Mutating a minibinder against a Streptomyces SH3 domain-containing protein

The target was an SH3 domain-containing protein from Streptomyces.

Target sequence: MRQHRQVRHRTTATIMATAAALTATVSATTTATAAPADRCSQAAPARADNPYTTTHTALDAAPLRMGPYGECYRLQTYPAGTRIEVRCFIVNEYGNTWSYVPGAGWIWDGHLSGNGSPHRCIV

Starting binder sequence: MSKKEEREQIKQEAVAELKEAMVELHKQGAEDDNPLHKASQAGMKQVGILLTDEEYDAFKKELEKELEEERKKQAA

Computed backbone of the complex, before any changes:
């Protein structure tokens, strides 16, 4: 079933390219199927620079992501009620705050009790 | 007053309020369910969103100094 969705996207872009391929390349660039790699490959905030941790409860299913954006690859999802220890938060380019889980990844603060970490990441 | 000056005043008021709350919590021997504790956590997040990296680093150093001074008074 996922292949059918992907084929439909690719087919649409490919078919539109039959008219001298003038628009197919533009369509492919606008699919937004991949976030920029740097956006999802944020350096892990070091413990030495961020020595405080806080513990929060997942308010709902809380995706743990590779980077501090909703389009970043989901590594796992914590069930509601899970107690999660976070190191610090950042503000992403959309103005949303995300908390870093040491050694694991990023969670959108809207999923965390108390709106996640109160400590801004020092990098 | 310009928009830039208003934003700076809002930042300075948020920082001052947070420092006062954190020092008061330290004096009280902060308990997890103390309402001032929850307010100071929200204030800490707000200050972290508002400040630049340089401002935040300076704020944290100043806060740590003030809390250390308060701890010395209580230990004496």
């Amino acid at each position: 079933m996922r292949q059918h969705r992907q084929v439909r996207h690719r087919t649409t872009a490919t078919i539109m390219a039959t008219a001298a391929a003038l628009t197919a390349t533009v369509s492919a660039t606008t699919t937004a199927t991949a976030a920029p790699a740097d956006r999802c490959s944020q350096a892990a905030p070091a413990r030495a620079d961020n020595p405080y941790t806080t513990t929060h409860t997942a308010l709902d299913a809380a995706p743990l992501r590779m980077g501090p954006y909703g389009e970043c690859y989901r590594l796992q999802t914590y069930p509601a009620g899970t107690r999660i220890e976070v190191r610090c938060f950042i503000v992403n380019e959309y103005g949303n705050t995300w908390s870093y889980v040491p050694g694991a990844g990023w969670i959108w603060d809207g999923h965390l009790s108390g709106n996640g970490s109160p400590h801004r990441c020092i990098v | 007053m310009s928009k830039k000056e208003e934003r700076e005043q809002i930042k300075q008021e948020a920082v001052a309020e947070l420092k006062e709350a954190m020092v008061e919590l330290h004096k009280q021997g902060a308990e997890d369910d103390n309402p001032l504790h929850k307010a100071s956590q929200a204030g800490m997040k707000q200050v972290g969103i508002l400040l630049t990296d340089e401002e935040y680093d300076a704020f944290k150093k100043e806060l740590e100094k003030e809390l250390e001074e308060e701890r010395k008074k209580q230990a004496a």

All structures and binding effects described here were computed, and none was measured in a laboratory.

The first candidate changed binder glutamine 41 to tyrosine and glutamine 46 to glutamate, both in helix 2. Gln41 had rested against target Pro118, while Gln46 had no regular partner. The pair was predicted to bind more weakly, so the starting design remained the template for further mutation. No reliable bound model emerged, and neither mutation could be singled out.

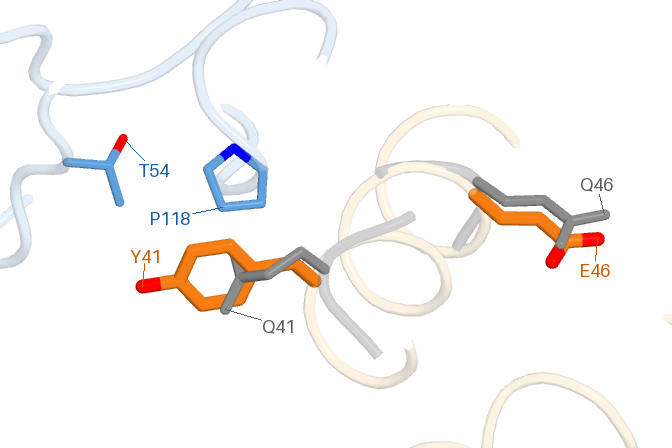
Glutamine 41 to tyrosine and glutamine 46 to glutamate near target Thr54 and Pro118, with old side chains in gray, new ones in orange and target residues in blue. Throughout, dashed lines are the polar contacts of just the one model drawn; the text counts only contacts that most of the models share.

Next came glutamine 41 to proline with methionine 44 to lysine, replacing two helix 2 residues that leaned on target Pro118. This candidate scored far below the template and could not be placed with confidence. Proline may have distorted the helix, or lysine may have brought an unwelcome charge to a nonpolar contact.

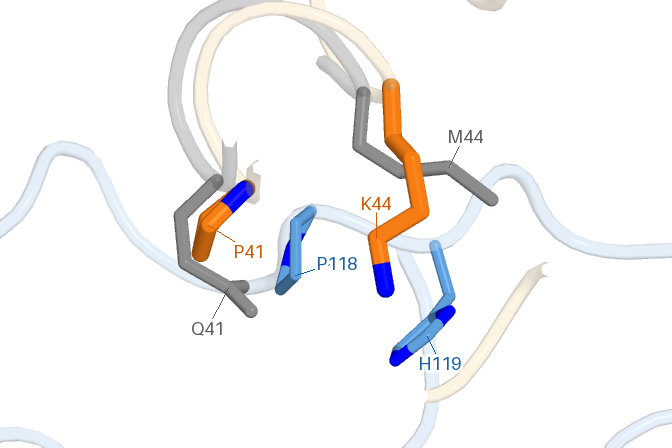
Glutamine 41 to proline and methionine 44 to lysine beside target Pro118 and His119.

At the end of helix 2, glycine 48 to proline was paired with isoleucine 49 to leucine. The Gly48 backbone had hydrogen-bonded to target Arg120, and Ile49 had sat against target Phe89, Val91 and Thr97. The calculation strongly disfavored the pair and left its position uncertain. Proline could have disturbed the backbone geometry that Arg120 recognized, and leucine, though still hydrophobic, branches differently from isoleucine.

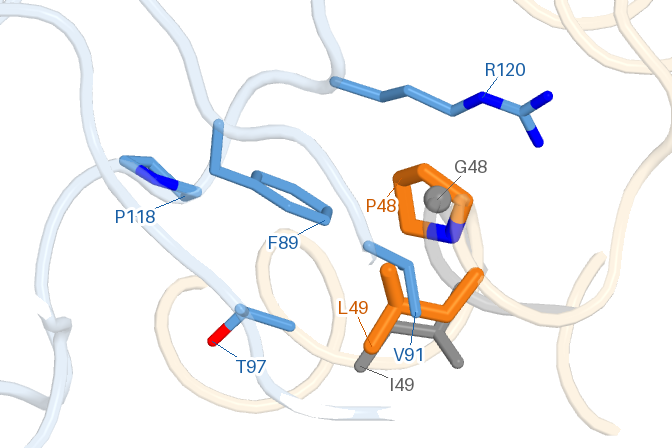
Glycine 48 to proline and isoleucine 49 to leucine, overlaid on the template's pose, with target Phe89, Val91, Thr97 and Arg120.

Another candidate combined lysine 45 to histidine in helix 2 with threonine 52 to glutamate in the following loop. Lys45 had lain against target Phe89, Thr97 and Pro118, formed a salt bridge with Asp109, and hydrogen-bonded to the backbone of Asn115 and Ser117. Binder Thr52 only grazed target Arg120. The predicted effect was strongly negative, with no dependable complex. Histidine, shorter and mostly neutral, probably could not reproduce the lysine's network, although its effect was not isolated.

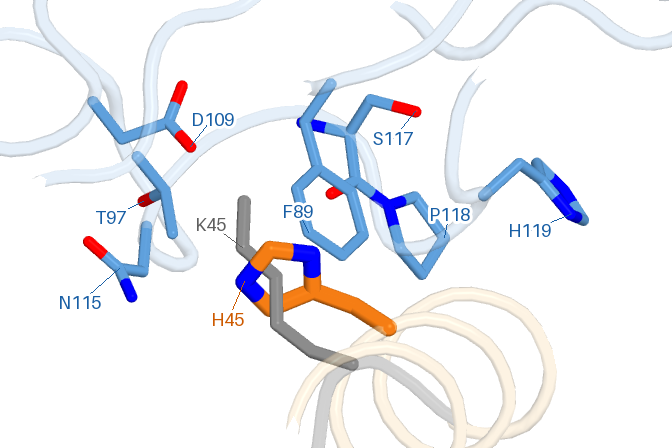
Lysine 45 to histidine, overlaid on the template's pose, among target Phe89, Thr97, Asp109, Asn115, Ser117 and Pro118.

Leucine 25 to valine in helix 1 and proline 35 to glutamate in helix 2 altered two residues without persistent target contacts. This candidate ranked better and became the template. The binder shifted, with Val25 brushing target Thr11 and Ile15 and Glu35 brushing target Thr12. Binder Ala14 now met target Leu22, and binder Leu18 and Ala21 met target Ile15. The gain plausibly came from seating helix 1 against the target's helix, more than from the new side chains' own light contacts.

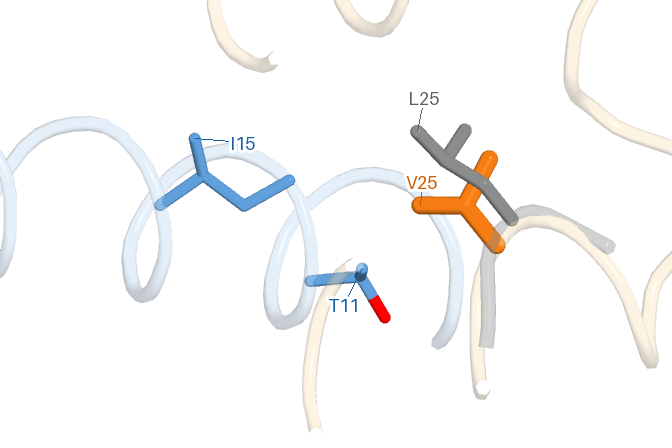
Leucine 25 to valine near target Thr11 and Ile15, with the previous binder overlaid on the new pose.

Aspartate 33 to tyrosine, in the first loop, was then tried with alanine 42 to methionine in helix 2. Asp33 had formed a salt bridge with target Arg8, and Ala42 had just reached target Ala19. The candidate ranked far worse and had no well-defined binding mode. Losing the charge pair or crowding the space around the alanine could each have contributed.

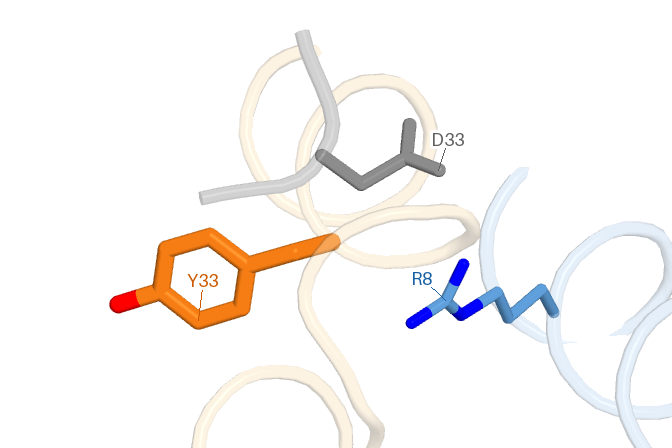
Aspartate 33 to tyrosine, overlaid on the template's pose, beside target Arg8.

Glutamine 41 to methionine came with a repeat of lysine 45 to histidine. Both old residues touched target Pro118, and the lysine also supplied the polar network around target Asp109. Binding was predicted to be much weaker, and the model was unreliable. Two large losses now shared His45, which strengthened the suspicion that the lysine mattered.

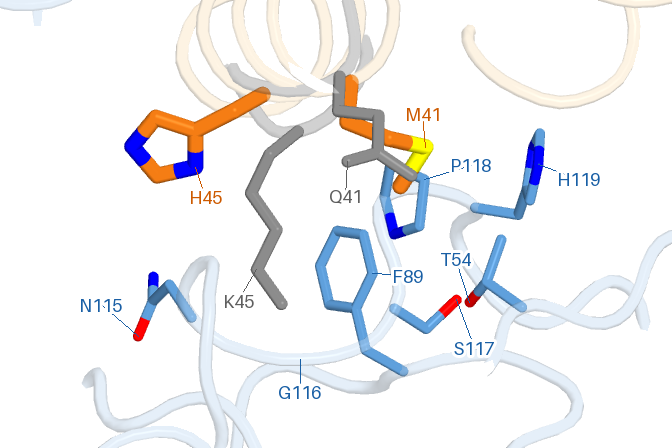
Glutamine 41 to methionine and lysine 45 to histidine, overlaid on the template's pose, near target Thr54, Phe89, Asn115 and Pro118.

In helix 1, alanine 21 to tyrosine was combined with glutamine 28 to isoleucine. Ala21 had fitted against target Ile15, and Gln28 against target Val7. The pair scored far below the template, without a convincing placement. A tyrosine ring may have been too large where the two helices approached closely, though the glutamine's loss could also have counted.

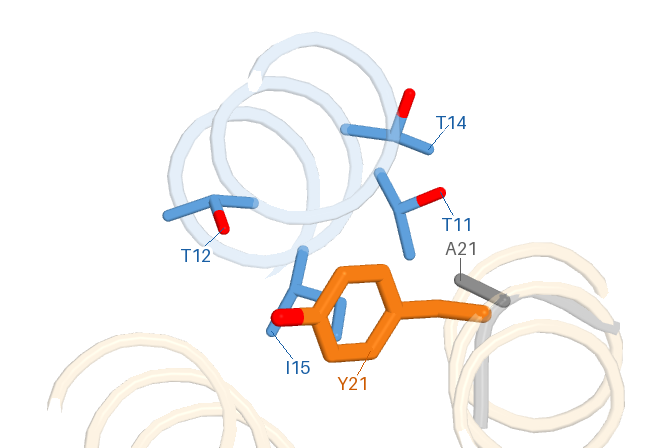
Alanine 21 to tyrosine, overlaid on the template's pose, facing target Thr11, Thr12, Thr14 and Ile15.

Glutamine 46 to glutamate returned alongside isoleucine 49 to lysine. In this template Gln46 touched target Leu22 and hydrogen-bonded to target Thr23, while Ile49 lay on target Phe89 and Thr97. The predicted effect was large and negative. No trustworthy contacts could be read, but both mutations put charge onto uncharged surfaces, where shedding water would probably be costly.

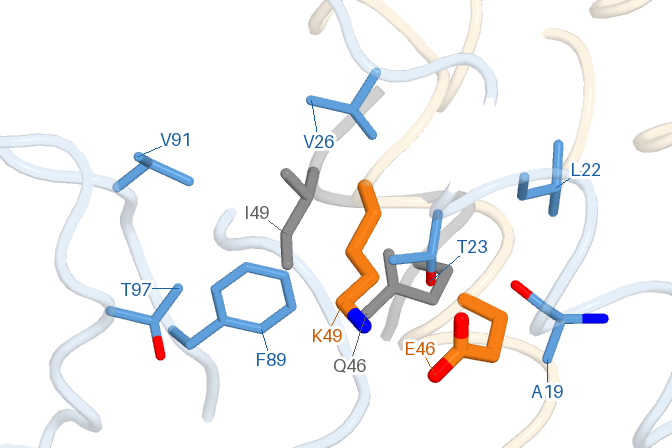
Glutamine 46 to glutamate and isoleucine 49 to lysine, overlaid on the template's pose, with target Leu22, Thr23, Phe89 and Thr97.

The next candidate carried glutamine 41 to methionine and threonine 52 to tryptophan. Gln41 had contacted target Pro118, and Thr52 had skimmed target Arg120. It was heavily disfavored by the calculation, which settled on no clear complex. The loop may have lacked room for tryptophan, but Met41 was never tested alone either.

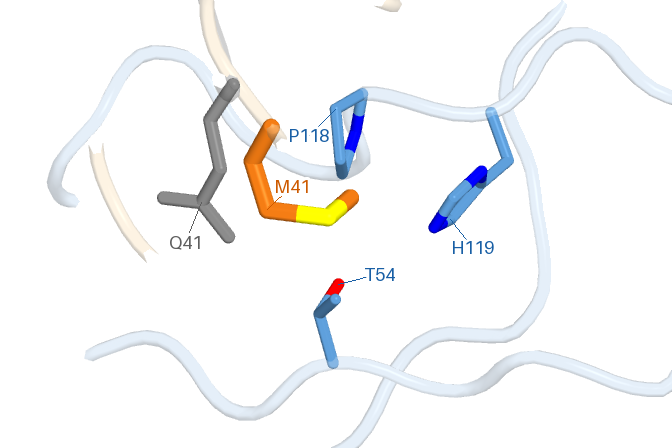
Glutamine 41 to methionine, overlaid on the template's pose, near target Thr54, Pro118 and His119.

Valine 47 to isoleucine in helix 2 accompanied leucine 51 to glutamate in the adjoining loop. Val47 had made glancing contact with target Leu22, and the Leu51 backbone had hydrogen-bonded to target Arg120. This candidate ranked far worse, and its orientation was uncertain. Glutamate could in principle make the same backbone bond, so the leucine side chain may have helped hold the loop in position.

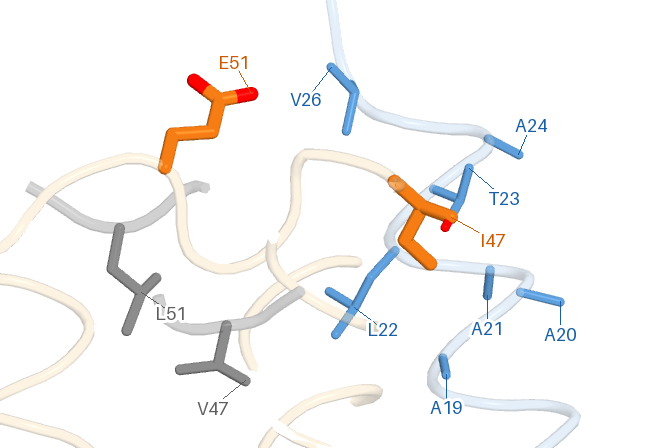
Valine 47 to isoleucine and leucine 51 to glutamate, overlaid on the template's pose, along target Ala19, Leu22, Thr23 and Val26.

Glutamine 41 to asparagine was tested with glutamate 64 to proline in helix 3. Gln41 had adjoined target Pro118, and Glu64 had hydrogen-bonded to target Tyr52. The pair was predicted to bind far more weakly and gave no credible bound structure. Proline was the likelier cause, since it would both remove that hydrogen bond and strain the helix.

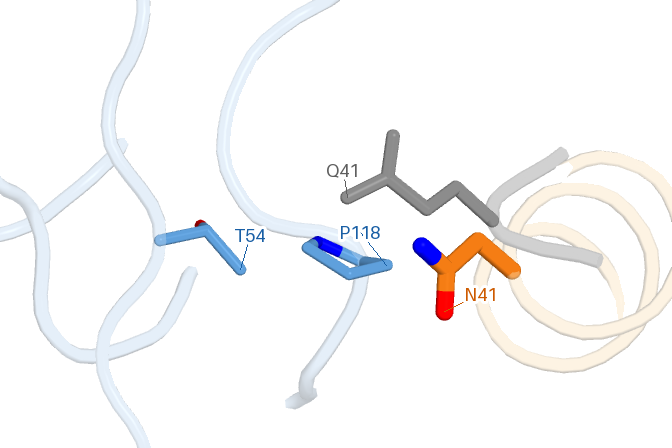
Glutamine 41 to asparagine beside target Thr54 and Pro118.

Valine 25 to histidine and glycine 29 to aspartate changed helix 1 and the loop after it. Val25 had lightly touched target Thr11 and Ile15, as Gly29 had target Arg8. The candidate scored far below the template. Without a reliable model the cause stayed open, but histidine may have crowded the target's helix, or the turn may have needed glycine's flexibility.

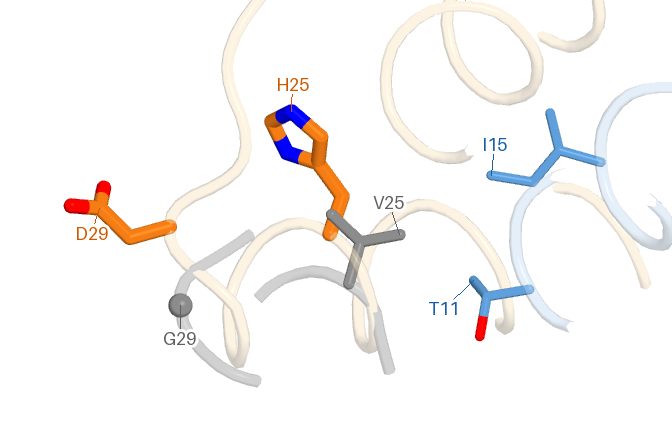
Valine 25 to histidine and glycine 29 to aspartate, overlaid on the template's pose, near target Thr11 and Ile15.

Methionine 44 to leucine in helix 2 was paired with aspartate 57 to lysine in helix 3. Met44 by now only brushed target Pro118 and His119, and Asp57 had no lasting contact. The predicted effect was positive, and both mutations were carried forward. Leu44 settled onto target Pro118, while Lys57 lay along target Ile122 and hydrogen-bonded to the backbone of Val123. Binder Lys60 gained a hydrogen bond to target His119, although binder Leu36 lost touch with target Arg8 and Thr11. A closer fit along the target's C-terminal loop probably outweighed that loss.

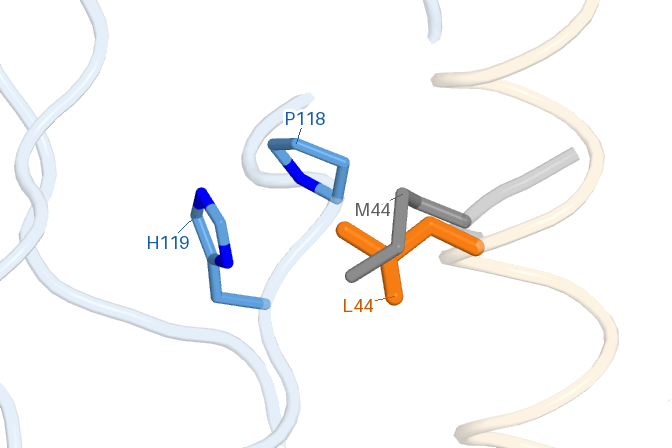
Methionine 44 to leucine beside target Pro118 and His119.

Asparagine 34 to proline, at the start of helix 2, was combined with glutamine 41 to tyrosine. Asn34 had no consistent partner, and Gln41 still lay on target Pro118. The calculation favored this candidate, making it the template. Pro34 stayed off the target, while Tyr41 spanned target Thr54 and Pro118. The ring may have covered more surface, and proline often suits a helix's first turn. Because Tyr41 had also appeared in the first candidate, that earlier loss now pointed toward Glu46, although the templates differed.

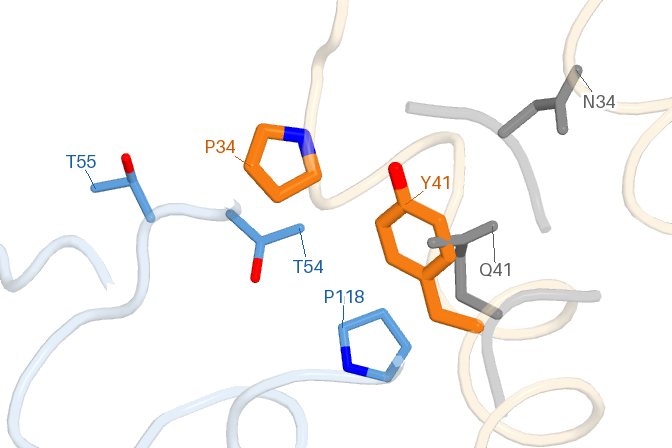
Asparagine 34 to proline and glutamine 41 to tyrosine, with target Thr54, Thr55 and Pro118.

Then came histidine 37 to leucine in helix 2 and lysine 60 to methionine in helix 3. His37 had no stable contact, whereas Lys60 hydrogen-bonded to target His119 and touched target Ile122. Predicted to bind more tightly, this candidate took over as the template. Leu37 did not engage the target, Met60 only grazed target Tyr52, and binder Ala30 gained a contact with target Arg8. These contacts did not readily explain the improvement.

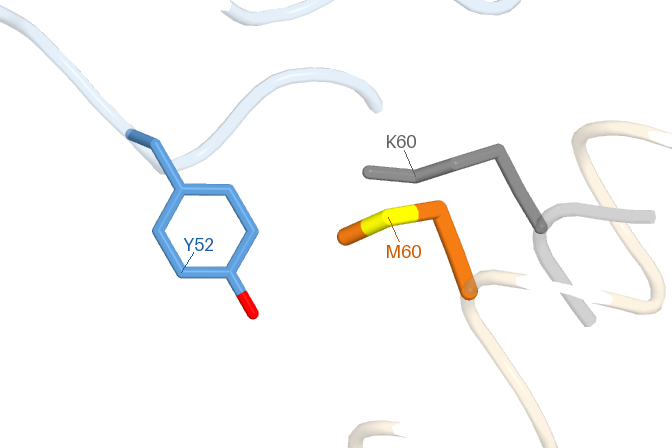
Lysine 60 to methionine near target Tyr52, with the previous binder overlaid on the new pose.

Leucine 44 to tyrosine and valine 47 to tyrosine placed two aromatic rings on helix 2. Leu44 had rested on target Pro118 and His119, and Val47 had just reached target Leu22. The pair ranked far worse and could not be positioned reliably. One or both rings were probably too bulky for the space.

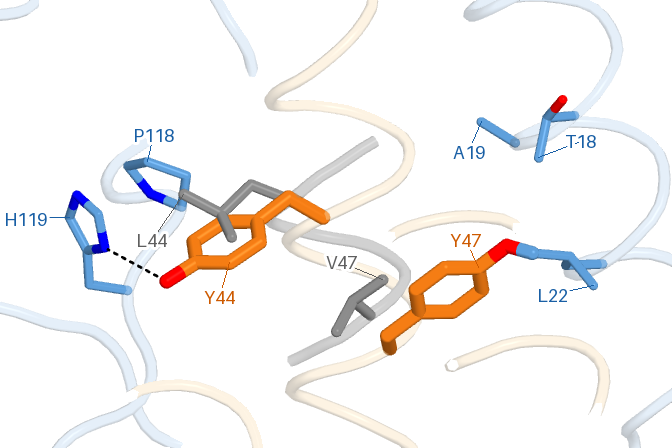
Leucine 44 to tyrosine and valine 47 to tyrosine among target Thr18, Leu22, Pro118 and His119.

Histidine 26 to phenylalanine in helix 1 was tried with tyrosine 41 to asparagine. His26 had no regular target contact, while Tyr41 touched target Thr54 and Pro118. The candidate scored about level with the template, which was kept. Phe26 found no partner, Asn41 retained only Pro118, and binder Asp33 regained its salt bridge with target Arg8. The ring at position 41 thus seemed dispensable, unless the other changes compensated. The tolerance of Asn41 also supported blaming Pro64 for the earlier loss.

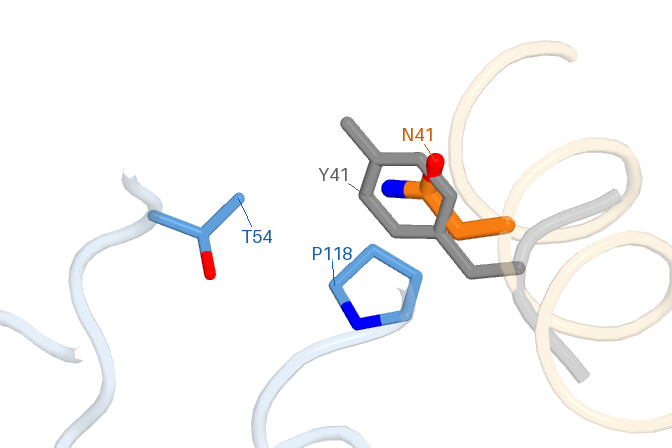
Tyrosine 41 to asparagine beside target Thr54 and Pro118.

Arginine 7 to leucine in helix 1 was paired with leucine 51 to glutamate. Arg7 had skimmed target Thr25, and Leu51 still made its backbone hydrogen bond to target Arg120. The predicted effect was strongly negative, with no secure placement. Both candidates containing Glu51 had now fared badly, suggesting that this loop position tolerated an acidic side chain poorly.

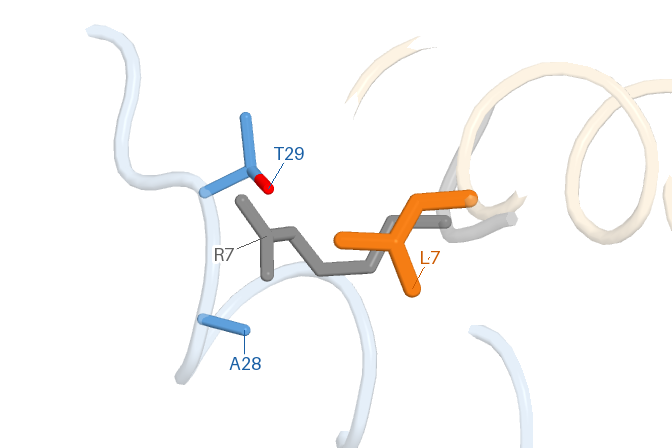
Arginine 7 to leucine, overlaid on the template's pose, near target Ala28 and Thr29.

The best design therefore carried leucine 25 to valine, asparagine 34 to proline, proline 35 to glutamate, histidine 37 to leucine, glutamine 41 to tyrosine, methionine 44 to leucine, aspartate 57 to lysine and lysine 60 to methionine. It ranked far better than the starting binder, and its interface was predicted with confidence.

Final binder sequence: MSKKEEREQIKQEAVAELKEAMVEVHKQGAEDDPELLKASYAGLKQVGILLTDEEYKAFMKELEKELEEERKKQAA

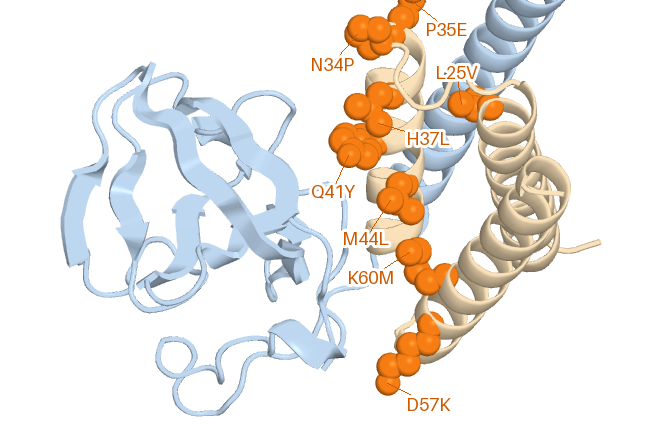
The whole final complex, with the target in pale blue, the binder in pale orange and side chains that differ from the start as orange spheres.

Taken together, the predictions favored a binder centered on helix 2. Lys45 offered a long aliphatic stem to target Phe89, Thr97 and Pro118, and a positive tip to target Asp109 and the nearby backbone. Beside it, the favored designs had hydrophobic Ile49 on target Phe89, Val91 and Thr97, a medium-sized nonpolar residue such as Leu44 on target Pro118 and His119, and neutral Gln46 against target Leu22. Binder position 41 was more permissive, accepting tyrosine or asparagine.

Along the target's C-terminal loop, the models favored surrounding Arg120 with the binder's backbone at positions 48 and 51, acidic Asp53 and aromatic Tyr56. Binder Tyr56 and Lys57 covered target Ile122, and binder Glu64 hydrogen-bonded to target Tyr52. Against the target's helix, small or aliphatic side chains were favored, with binder Leu18, Ala21 and Ala39 around target Ile15, and binder Ala14 and Leu50 on target Leu22.

Because mutations came in pairs, the things to avoid remain inferences. The calculation disfavored candidates that replaced Lys45 with histidine, put charge at binder positions 44, 46, 49 or 51, added bulk at 21, 42 or 47, or placed proline at 41, 48 or 64.